Target, a PC4 C-terminal domain-containing protein from a bacterium: MAEFTFNIEEHLLTLSENDKGWTKELNRVSFNGAEAKWDIRTWSPDHTKMGKGITLTNEEFKTILDAFRK
Starting binder, a nanobody of 113 residues: DVQLVESGGGLVQPGGSLRLSCAASESISSIATLAWYRQGPGEQRELVAVIILEEYEIYADSVKGRFTISRDNAKNMVYLLMSNLRPEDTAVYYCNRYSNGPWGQGTQVTVSS

Computed backbone of the complex, before any changes:
Amino acid sequence: MAEFTFNIEEHLLTLSENDKGWTKELNRVSFNGAEAKWDIRTWSPDHTKMGKGITLTNEEFKTILDAFRK
Amino acid sequence: DVQLVESGGGLVQPGGSLRLSCAASESISSIATLAWYRQGPGEQRELVAVIILEEYEIYADSVKGRFTISRDNAKNMVYLLMSNLRPEDTAVYYCNRYSNGPWGQGTQVTVSS
């Protein structure tokens, strides 16, 4: 039986934290064993629950970096 | 998980150069962020350089223009080319994932006349 899984493979930044200990983070996250993607998302304090977020491919992330390195 | 072994340290005079090497036990091609750190006597370990996706490099202010981080995914190697070395660069240098993995023994760099 297939189950949804996630694994935070690399933690890059904590962007903010709210009063209840939820953080907004930039991580590399693997969903269902797939190749990790760049992920900006809120997390519960123990990182067992995912909040709202968005993933970026390597190419999308590079586009953001290139826009601001000039 | 992946083990990283540092080498290439040594004794060098001020103004000299060294290339540090970091050999990985497994493929590093899937690891997006790799870094060099250093720890001087009685100091906390500090970030020296980060390489992101093979082409984006970030350096501590104290080493900008003197150090270059690079990676060779085909050889499972990370490098730190250090030039114009100063006595304050004396430290044990460590290679690791930016996201913290197991620490190796490091490689000692001593800059002294």
């Amino acid at each position: 039986m297939a189950e949804f899984t996630f694994n935070i493979e690399e933690h890059l930044l904590t962007l903010s934290e709210n009063d209840k200990g939820w953080t907004k983070e930039l991580n590399r996250v693997s969903f269902n064993g797939a190749e990790a993607k760049w992920d900006i998302r809120t997390w519960s304090p123990d990182h067992t629950k995912m909040g709202k977020g968005i993933t970026l491919t390597n190419e999308e992330f590079k586009t953001i970096l290139d826009a601001f390195r000039k | 998980d992946v083990q990283l072994v540092e080498s290439g340290g040594g004794l060098v005079q001020p103004g000299g150069s060294l290339r540090l090497s970091c050999a990985a036990s497994e493929s590093i091609s899937s690891i997006a962020t790799l870094a060099w750190y250093r720890q001087g006597p009685g100091e906390q370990r500090e970030l020296v350089a980060v390489i992101i996706l093979e082409e984006y490099e970030i350096y501590a202010d104290s080493v900008k223009g003197r150090f270059t981080i690079s990676r060779d995914n085909a050889k499972n190697m990370v490098y730190l080319l250090m030039s114009n070395l100063r006595p304050e660069d004396t430290a044990v240098y460590y290679c690791n994932r930016y996201s913290n993995g197991p620490w190796g023994q490091g490689t000692q760099v001593t800059v002294s006349s």

Residues are numbered sequentially along each chain as shown. The site on the target had two parts. One was a strand edge running from I8 to L12, with R28 and W38 on neighboring strands. The other was a helical face made of N58, F61, K62, L65, D66 and R69. H47, in a loop, lay at the margin. The surface was mixed: E9, E10 and D66 are acidic, R28, K62 and R69 are basic, and L12, W38, F61 and L65 offer greasy or aromatic area.

In the starting design, CDR1 and CDR3 of the binder lay along the strand, where A32 and T33 made backbone hydrogen bonds to E10 and Y98 packed against L12. CDR2 covered W38 and the helix through I52, L53, E55 and Y56. Everything reported here, structures and outcomes alike, was computed by a model; nothing was measured at the bench. Each variant was built on the best design so far, called the template, and was compared with it.

The first variant carried I52F+Y56W, both in CDR2. In the template, I52 packed on W38 of the target, while Y56 lay across K62, L65, D66 and R69, with side-chain hydrogen bonds to D66 and to the backbone of K62. With both edits in place, the binder was predicted to bind the target worse, and the template was kept. The model gave no reliable placement for either new side chain. Both edits added aromatic bulk, which may have fitted poorly, but the pair could not be separated.

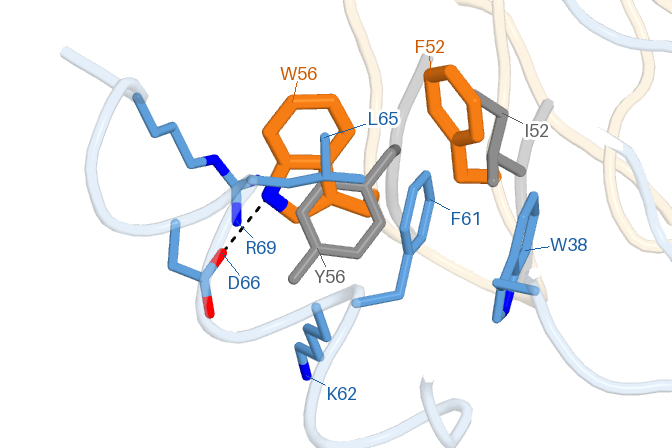
I52F and Y56W, with the old side chains in gray, the new ones in orange and target residues W38, F61, K62, L65, D66 and R69 in blue. Each close-up shows one of several predicted models, with close polar atoms joined by dashes; the text follows the consensus of the predictions, so the two can differ.

The next variant carried I52Y in CDR2 and S99H in CDR3. I52 still packed on W38, and S99 rested against E10 and H11 on the strand. In comparison to the template, this binder showed a predicted loss of affinity for the target, and it was not carried forward. Neither Y52 nor H99 could be placed with confidence. Both replacements were much larger than the residues they displaced, a possible cause, though the loss could not be assigned to one of them.

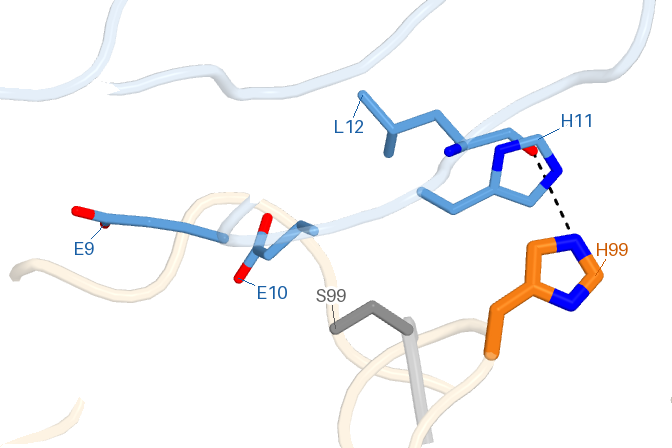
S99H beside target residues E9, E10, H11 and L12.

S30R+I31S changed two neighboring CDR1 residues that made only slight contact with the target, S30 near E10 and R28, and I31 near E10. The association with the target was predicted to be on par with that of the template, which stayed as it was. R30 found no lasting partner, while S31 formed a hydrogen bond to N58. Elsewhere, A32 lost its contacts with E10, R28 and W38, and R97 came close to R28, a residue of like charge. The new hydrogen bond was perhaps offset by these losses.

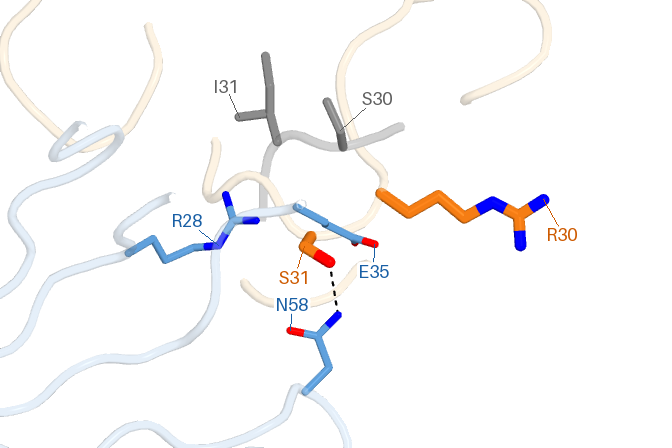
S30R and I31S near target residues R28, E35 and N58, with the old binder laid onto the new pose.

T33H+R97H placed a histidine in CDR1 and another in CDR3. T33 had hydrogen-bonded to E10 through both backbone and side chain and had packed on L12; R97 had hydrogen-bonded to the backbone of E9. With both edits installed, the binder was predicted to prove far superior, and it became the new template. H33 kept the contacts of T33 and added a side-chain hydrogen bond to the backbone of H11. H97 packed on E10 and paired backbone to backbone with H11. E55 now formed a salt bridge with R69, although it also sat near D66, which is acidic too. Histidine is both flat and polar, which probably suited this strand, but the two edits shared the gain.

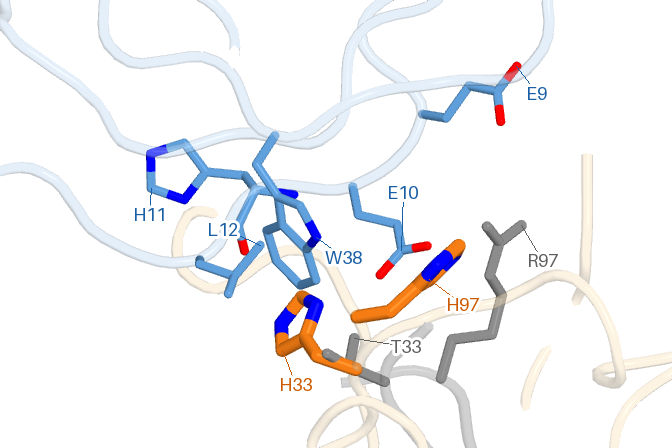
T33H and R97H against target residues E9, E10, H11, L12 and W38.

H33K+H97E then altered the same two positions. The template's H33 bonded to E10 and to the backbone of H11 and packed on L12, while H97 packed on E10 and paired with H11. With these edits in place, the binder was predicted to bind the target much worse, so the template remained. Neither K33 nor E97 had a dependable position in the model. Glutamate at 97 would have brought a negative charge toward E10, a likely penalty, but the share due to each edit was unknown.

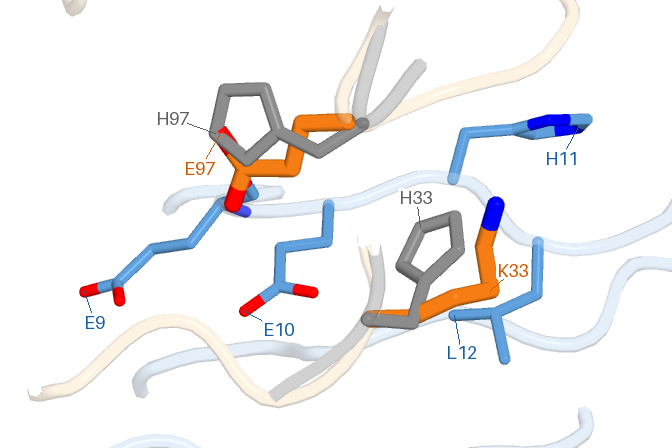
H33K and H97E near target residues E9, E10, H11 and L12, with the variant laid onto the earlier design's pose.

I31T+E55P touched CDR1 and CDR2. I31 packed on E10. E55 made a salt bridge and a backbone hydrogen bond with R69, despite the nearby like charge of D66. In comparison to the template, the binder showed a large predicted loss of affinity, and the edits were dropped. T31 and P55 were both left without a trustworthy placement. Proline carries no charge and so could not have kept the salt bridge with R69, which may have contributed, though I31T was not tested apart from it.

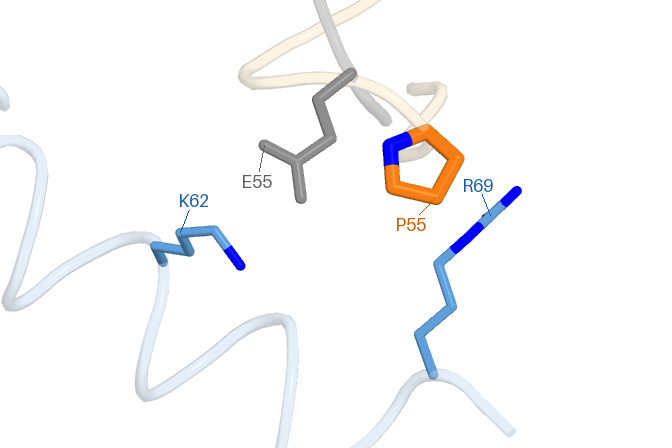
E55P beside target residues K62 and R69.

Y56L+S99T paired a CDR2 edit with a CDR3 edit. Y56 packed on K62, L65, D66 and R69 and hydrogen-bonded to D66. S99 paired with H11 through its backbone, and its side chain hydrogen-bonded to H11 and to the backbone of L12. The association with the target was predicted to be strongly disfavored relative to the template, which was retained. Neither new residue was positioned convincingly. Leucine has neither the ring nor the hydroxyl of tyrosine, a plausible source of trouble, but S99T could not be excluded.

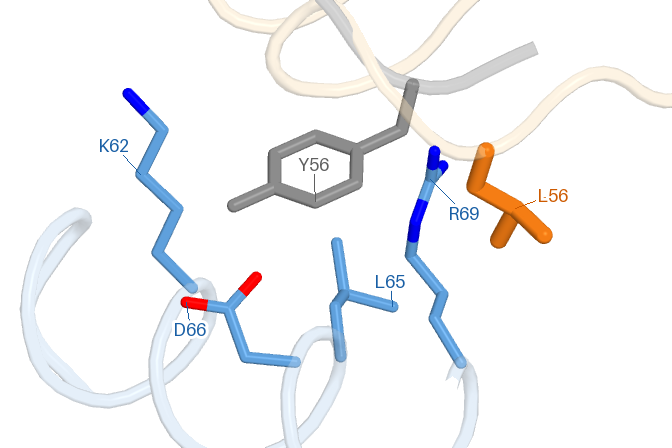
Y56L facing target residues K62, L65, D66 and R69.

A32H was a single edit in CDR1. A32 made a backbone hydrogen bond to E10 and packed on R28 and W38. With the edit installed, the binder was predicted to prove equivalent, and the template was not replaced. H32 reproduced the same set of contacts. The larger ring added no new partner, which fits the unchanged outcome.

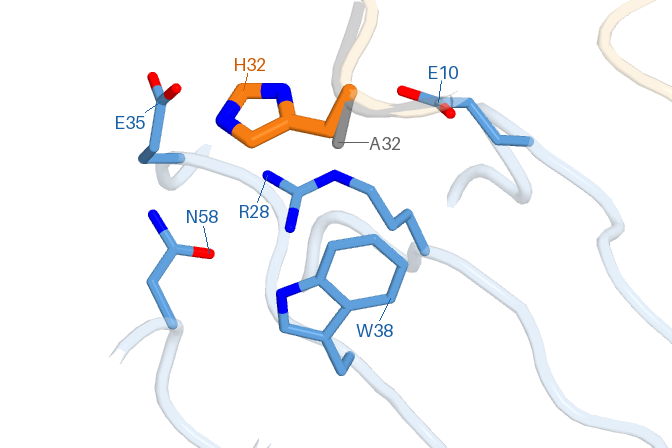
A32H near target residues E10, R28, E35, W38 and N58.

I52W+S99Q returned to two positions already edited. I52 now packed on both W38 and F61, and S99 held its backbone pairing and side-chain hydrogen bonds at H11 and L12. With these edits in place, the binder was predicted to bind the target far worse, and neither was kept. W52 and Q99 both lacked a settled pose. Tryptophan may have been too large for the space next to W38 and F61, but Q99 was also bulkier than serine, so the cause stayed open.

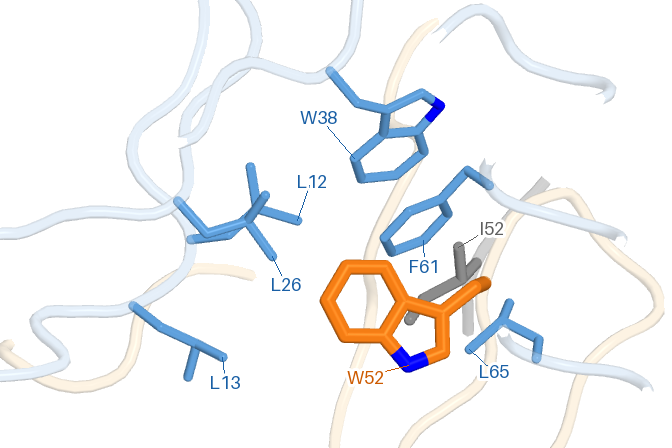
I52W among target residues L12, L13, L26, W38, F61 and L65.

Y98H, alone in CDR3, replaced a tyrosine that packed on E9, E10 and H11 and whose side chain hydrogen-bonded to the backbone of I8 and E9. In comparison to the template, the binder showed a predicted gain in affinity for the target, and Y98H was carried forward. H98 kept the hydrogen bond to the backbone of E9 and the packing on E10, but the contacts with I8 and H11 were gone, as was the packing of I31 on E10. The contacts alone do not explain why fewer of them ranked better.

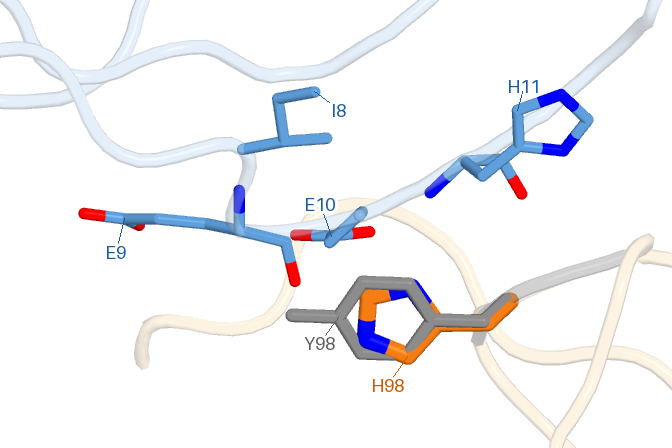
Y98H along target residues I8, E9, E10 and H11.

S99A+N100R changed adjacent CDR3 residues. S99 paired with H11 by backbone and hydrogen-bonded by side chain to H11 and to the backbone of L12; N100 packed on H11. The association with the target was predicted to be on par with that of the template, which stood unchanged. A99 lost the side-chain hydrogen bonds but kept the backbone pairing and packed on H11. R100 reached H47 as well as H11 and formed a salt bridge with E25. These additions may simply have balanced what the serine gave up.

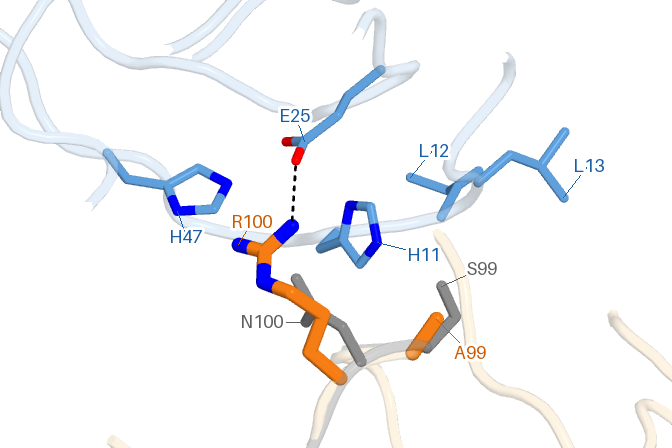
S99A and N100R near target residues H11, L12, L13, E25 and H47.

H33K was now tried by itself. H33 hydrogen-bonded to E10 through backbone and side chain, and it packed on L12. With the edit installed, the binder was predicted to prove far inferior, and H33 was kept. No reliable position emerged for K33. Its positive charge might have been expected to suit E10, yet a long, charged chain is a poor match for greasy L12, which may be why it failed. Here the loss belonged to H33K alone.

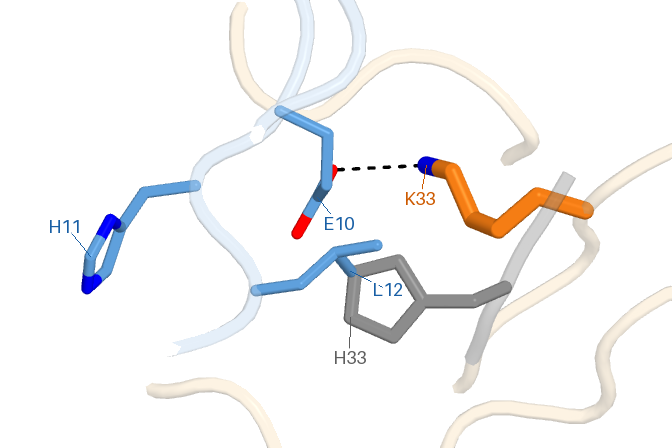
H33K beside target residues E10, H11 and L12.

L53M+S99A joined a CDR2 edit to a CDR3 edit. L53 packed on W38 and K62, and S99 had its usual backbone and side-chain hydrogen bonds at H11 and L12. With both edits in place, the binder was predicted to bind the target better, and the pair entered the template. M53 touched N58 and F61 in addition to W38 and K62. A99 kept the backbone pairing and packed on H11, H33 packed on E10, and N100 gained a hydrogen bond to H11. Methionine's long, flexible, greasy chain probably helped cover the helix, although L53M was never tested alone.

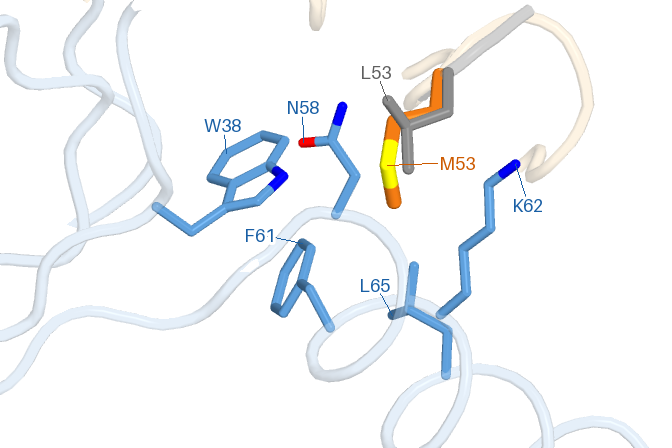
L53M against target residues W38, N58, F61, K62 and L65.

H33I+Y56L put aliphatic residues at two contact positions. H33 bonded to E10 and to the backbone of H11 and packed on E10 and L12; Y56 packed on K62, L65, D66 and R69 and hydrogen-bonded to D66. In comparison to the template, the binder showed a large predicted loss of affinity, and the edits were discarded. Neither I33 nor L56 was modelled with confidence. Neither side chain can form hydrogen bonds, so polar contacts at both ends of the site were probably lost together.

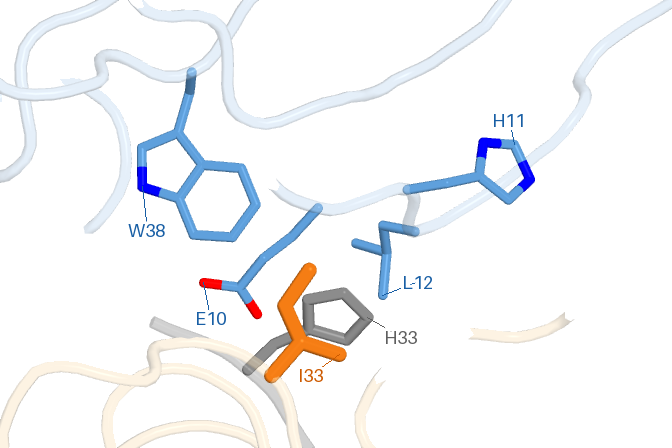
H33I near target residues E10, H11, L12 and W38.

Y56F removed only the hydroxyl of Y56, the group behind its hydrogen bond to D66, and left the ring that packed on K62, L65, D66 and R69. The association with the target was predicted to be disfavored relative to the template, and Y56 was retained. F56 kept all of the packing but lost the hydrogen bond. E55 regained a salt bridge with R69, while H33 no longer packed on E10. The missing hydroxyl was the likeliest reason for the loss.

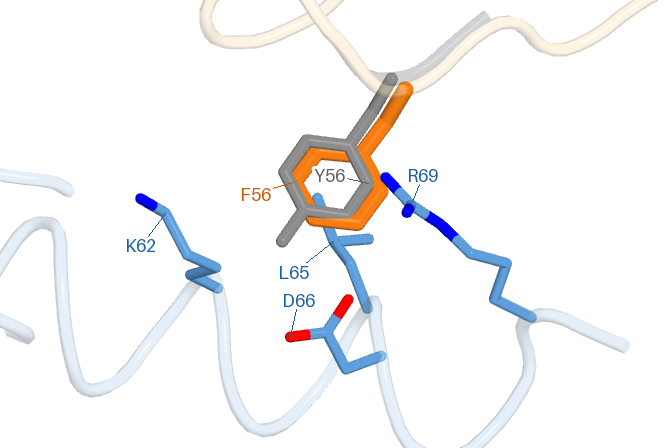
Y56F over target residues K62, L65, D66 and R69.

Y56H+H97K again combined CDR2 with CDR3. Y56 made the contacts just described, and H97 packed on E10 and paired with H11 through its backbone. With both edits installed, the binder was predicted to prove far inferior, and the template was left alone. The model offered no firm placement for H56 or K97. Histidine has a smaller ring than tyrosine and may have covered the helix less well, but the contribution of H97K was not isolated.

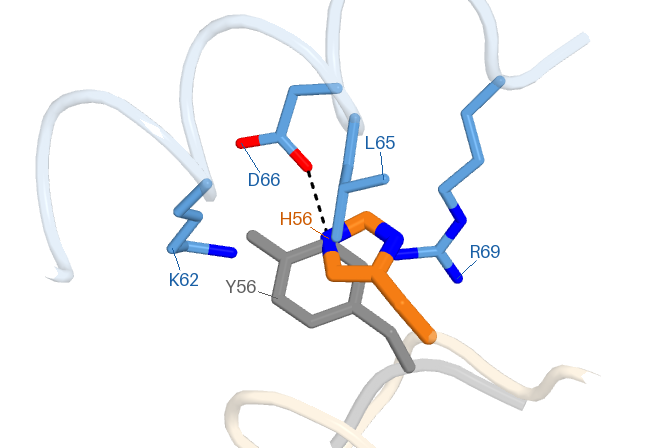
Y56H facing target residues K62, L65, D66 and R69.

A99G took away a single methyl group in CDR3. A99 paired with H11 through its backbone and packed on it. With the edit in place, the binder was predicted to bind the target much worse, and A99 stayed. G99 was left with only a marginal contact at H11. H97 lost its packing on E10 and its own pairing with H11, and I52 lost F61. Glycine is the most flexible residue, so the loop may no longer have held its shape along the strand.

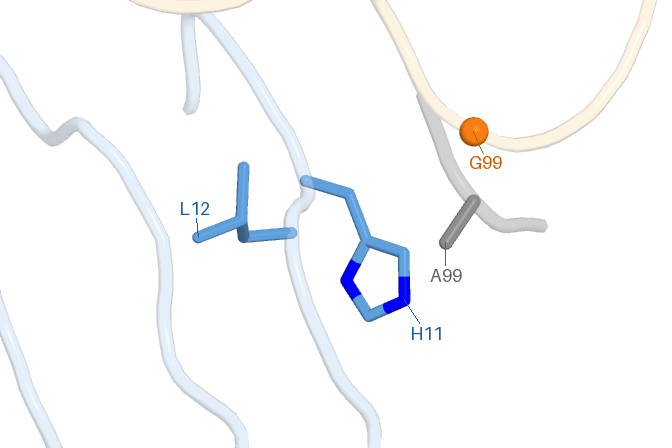
A99G beside target residues H11 and L12.

A32P changed the CDR1 residue that made a backbone hydrogen bond to E10 and packed on R28 and W38. In comparison to the template, the binder showed a large predicted loss of affinity, and the edit was not adopted. P32 had no dependable pose. Proline's ring restricts the backbone, which probably disturbed the hydrogen bond to E10.

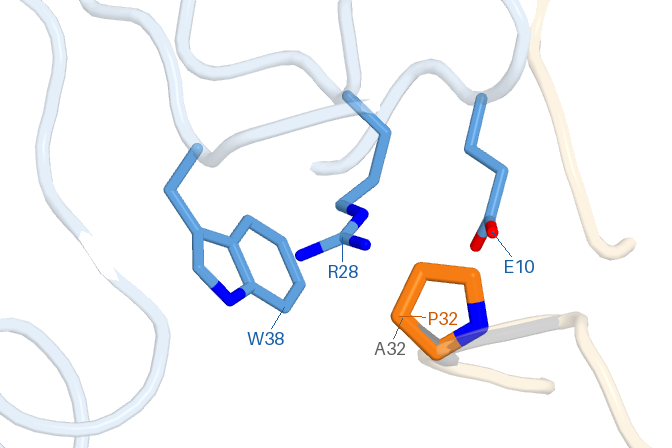
A32P near target residues E10, R28 and W38, with the variant laid onto the earlier design's pose.

The overall best design was therefore the template formed by L53M+S99A, which also carried T33H, R97H and Y98H. It was predicted to bind far better than the starting design, and its modelled interface was confident.
Best design: DVQLVESGGGLVQPGGSLRLSCAASESISSIAHLAWYRQGPGEQRELVAVIIMEEYEIYADSVKGRFTISRDNAKNMVYLLMSNLRPEDTAVYYCNHHANGPWGQGTQVTVSS

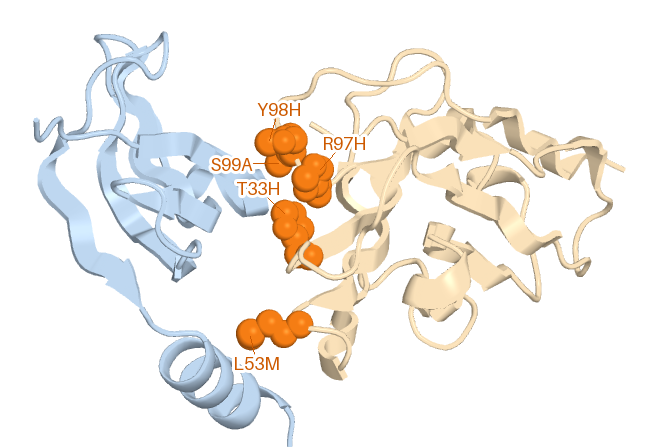
The whole final complex, with the target in pale blue, the binder in pale orange and the side chains that differ from the start as orange spheres.

Along the target's strand, the predictions favored a binder that paired by backbone and added compact, polar rings. Position 33 wanted histidine, which served E10, H11 and L12 together; lysine failed there on its own, and isoleucine failed in company with Y56L. Histidine was also favored at 98, where it was tested alone, and at 97, where it arrived with T33H. Glutamate and lysine at 97 appeared only in losing pairs, so they are doubtful rather than excluded. Position 32 tolerated alanine or histidine but not proline. Position 99 wanted a small residue with some backbone restraint: alanine served well, glycine did not, and the larger histidine, threonine and glutamine each failed alongside another edit.

On the helical side, position 56 wanted tyrosine, both for its ring over K62, L65, D66 and R69 and for its hydroxyl at D66. Phenylalanine alone cost affinity in the predictions, and tryptophan, leucine and histidine fared no better in pairs. Position 52 favored isoleucine against W38 and F61, since every aromatic replacement lost, though always with a second edit. Position 53 favored a flexible, greasy side chain, with methionine the likely improvement on leucine. At 55, glutamate near R69 looked worth keeping and proline worth avoiding, again from a paired test. Extra charged reach at 30 or 100 brought no predicted benefit in the pairs tried, even where it created a new salt bridge.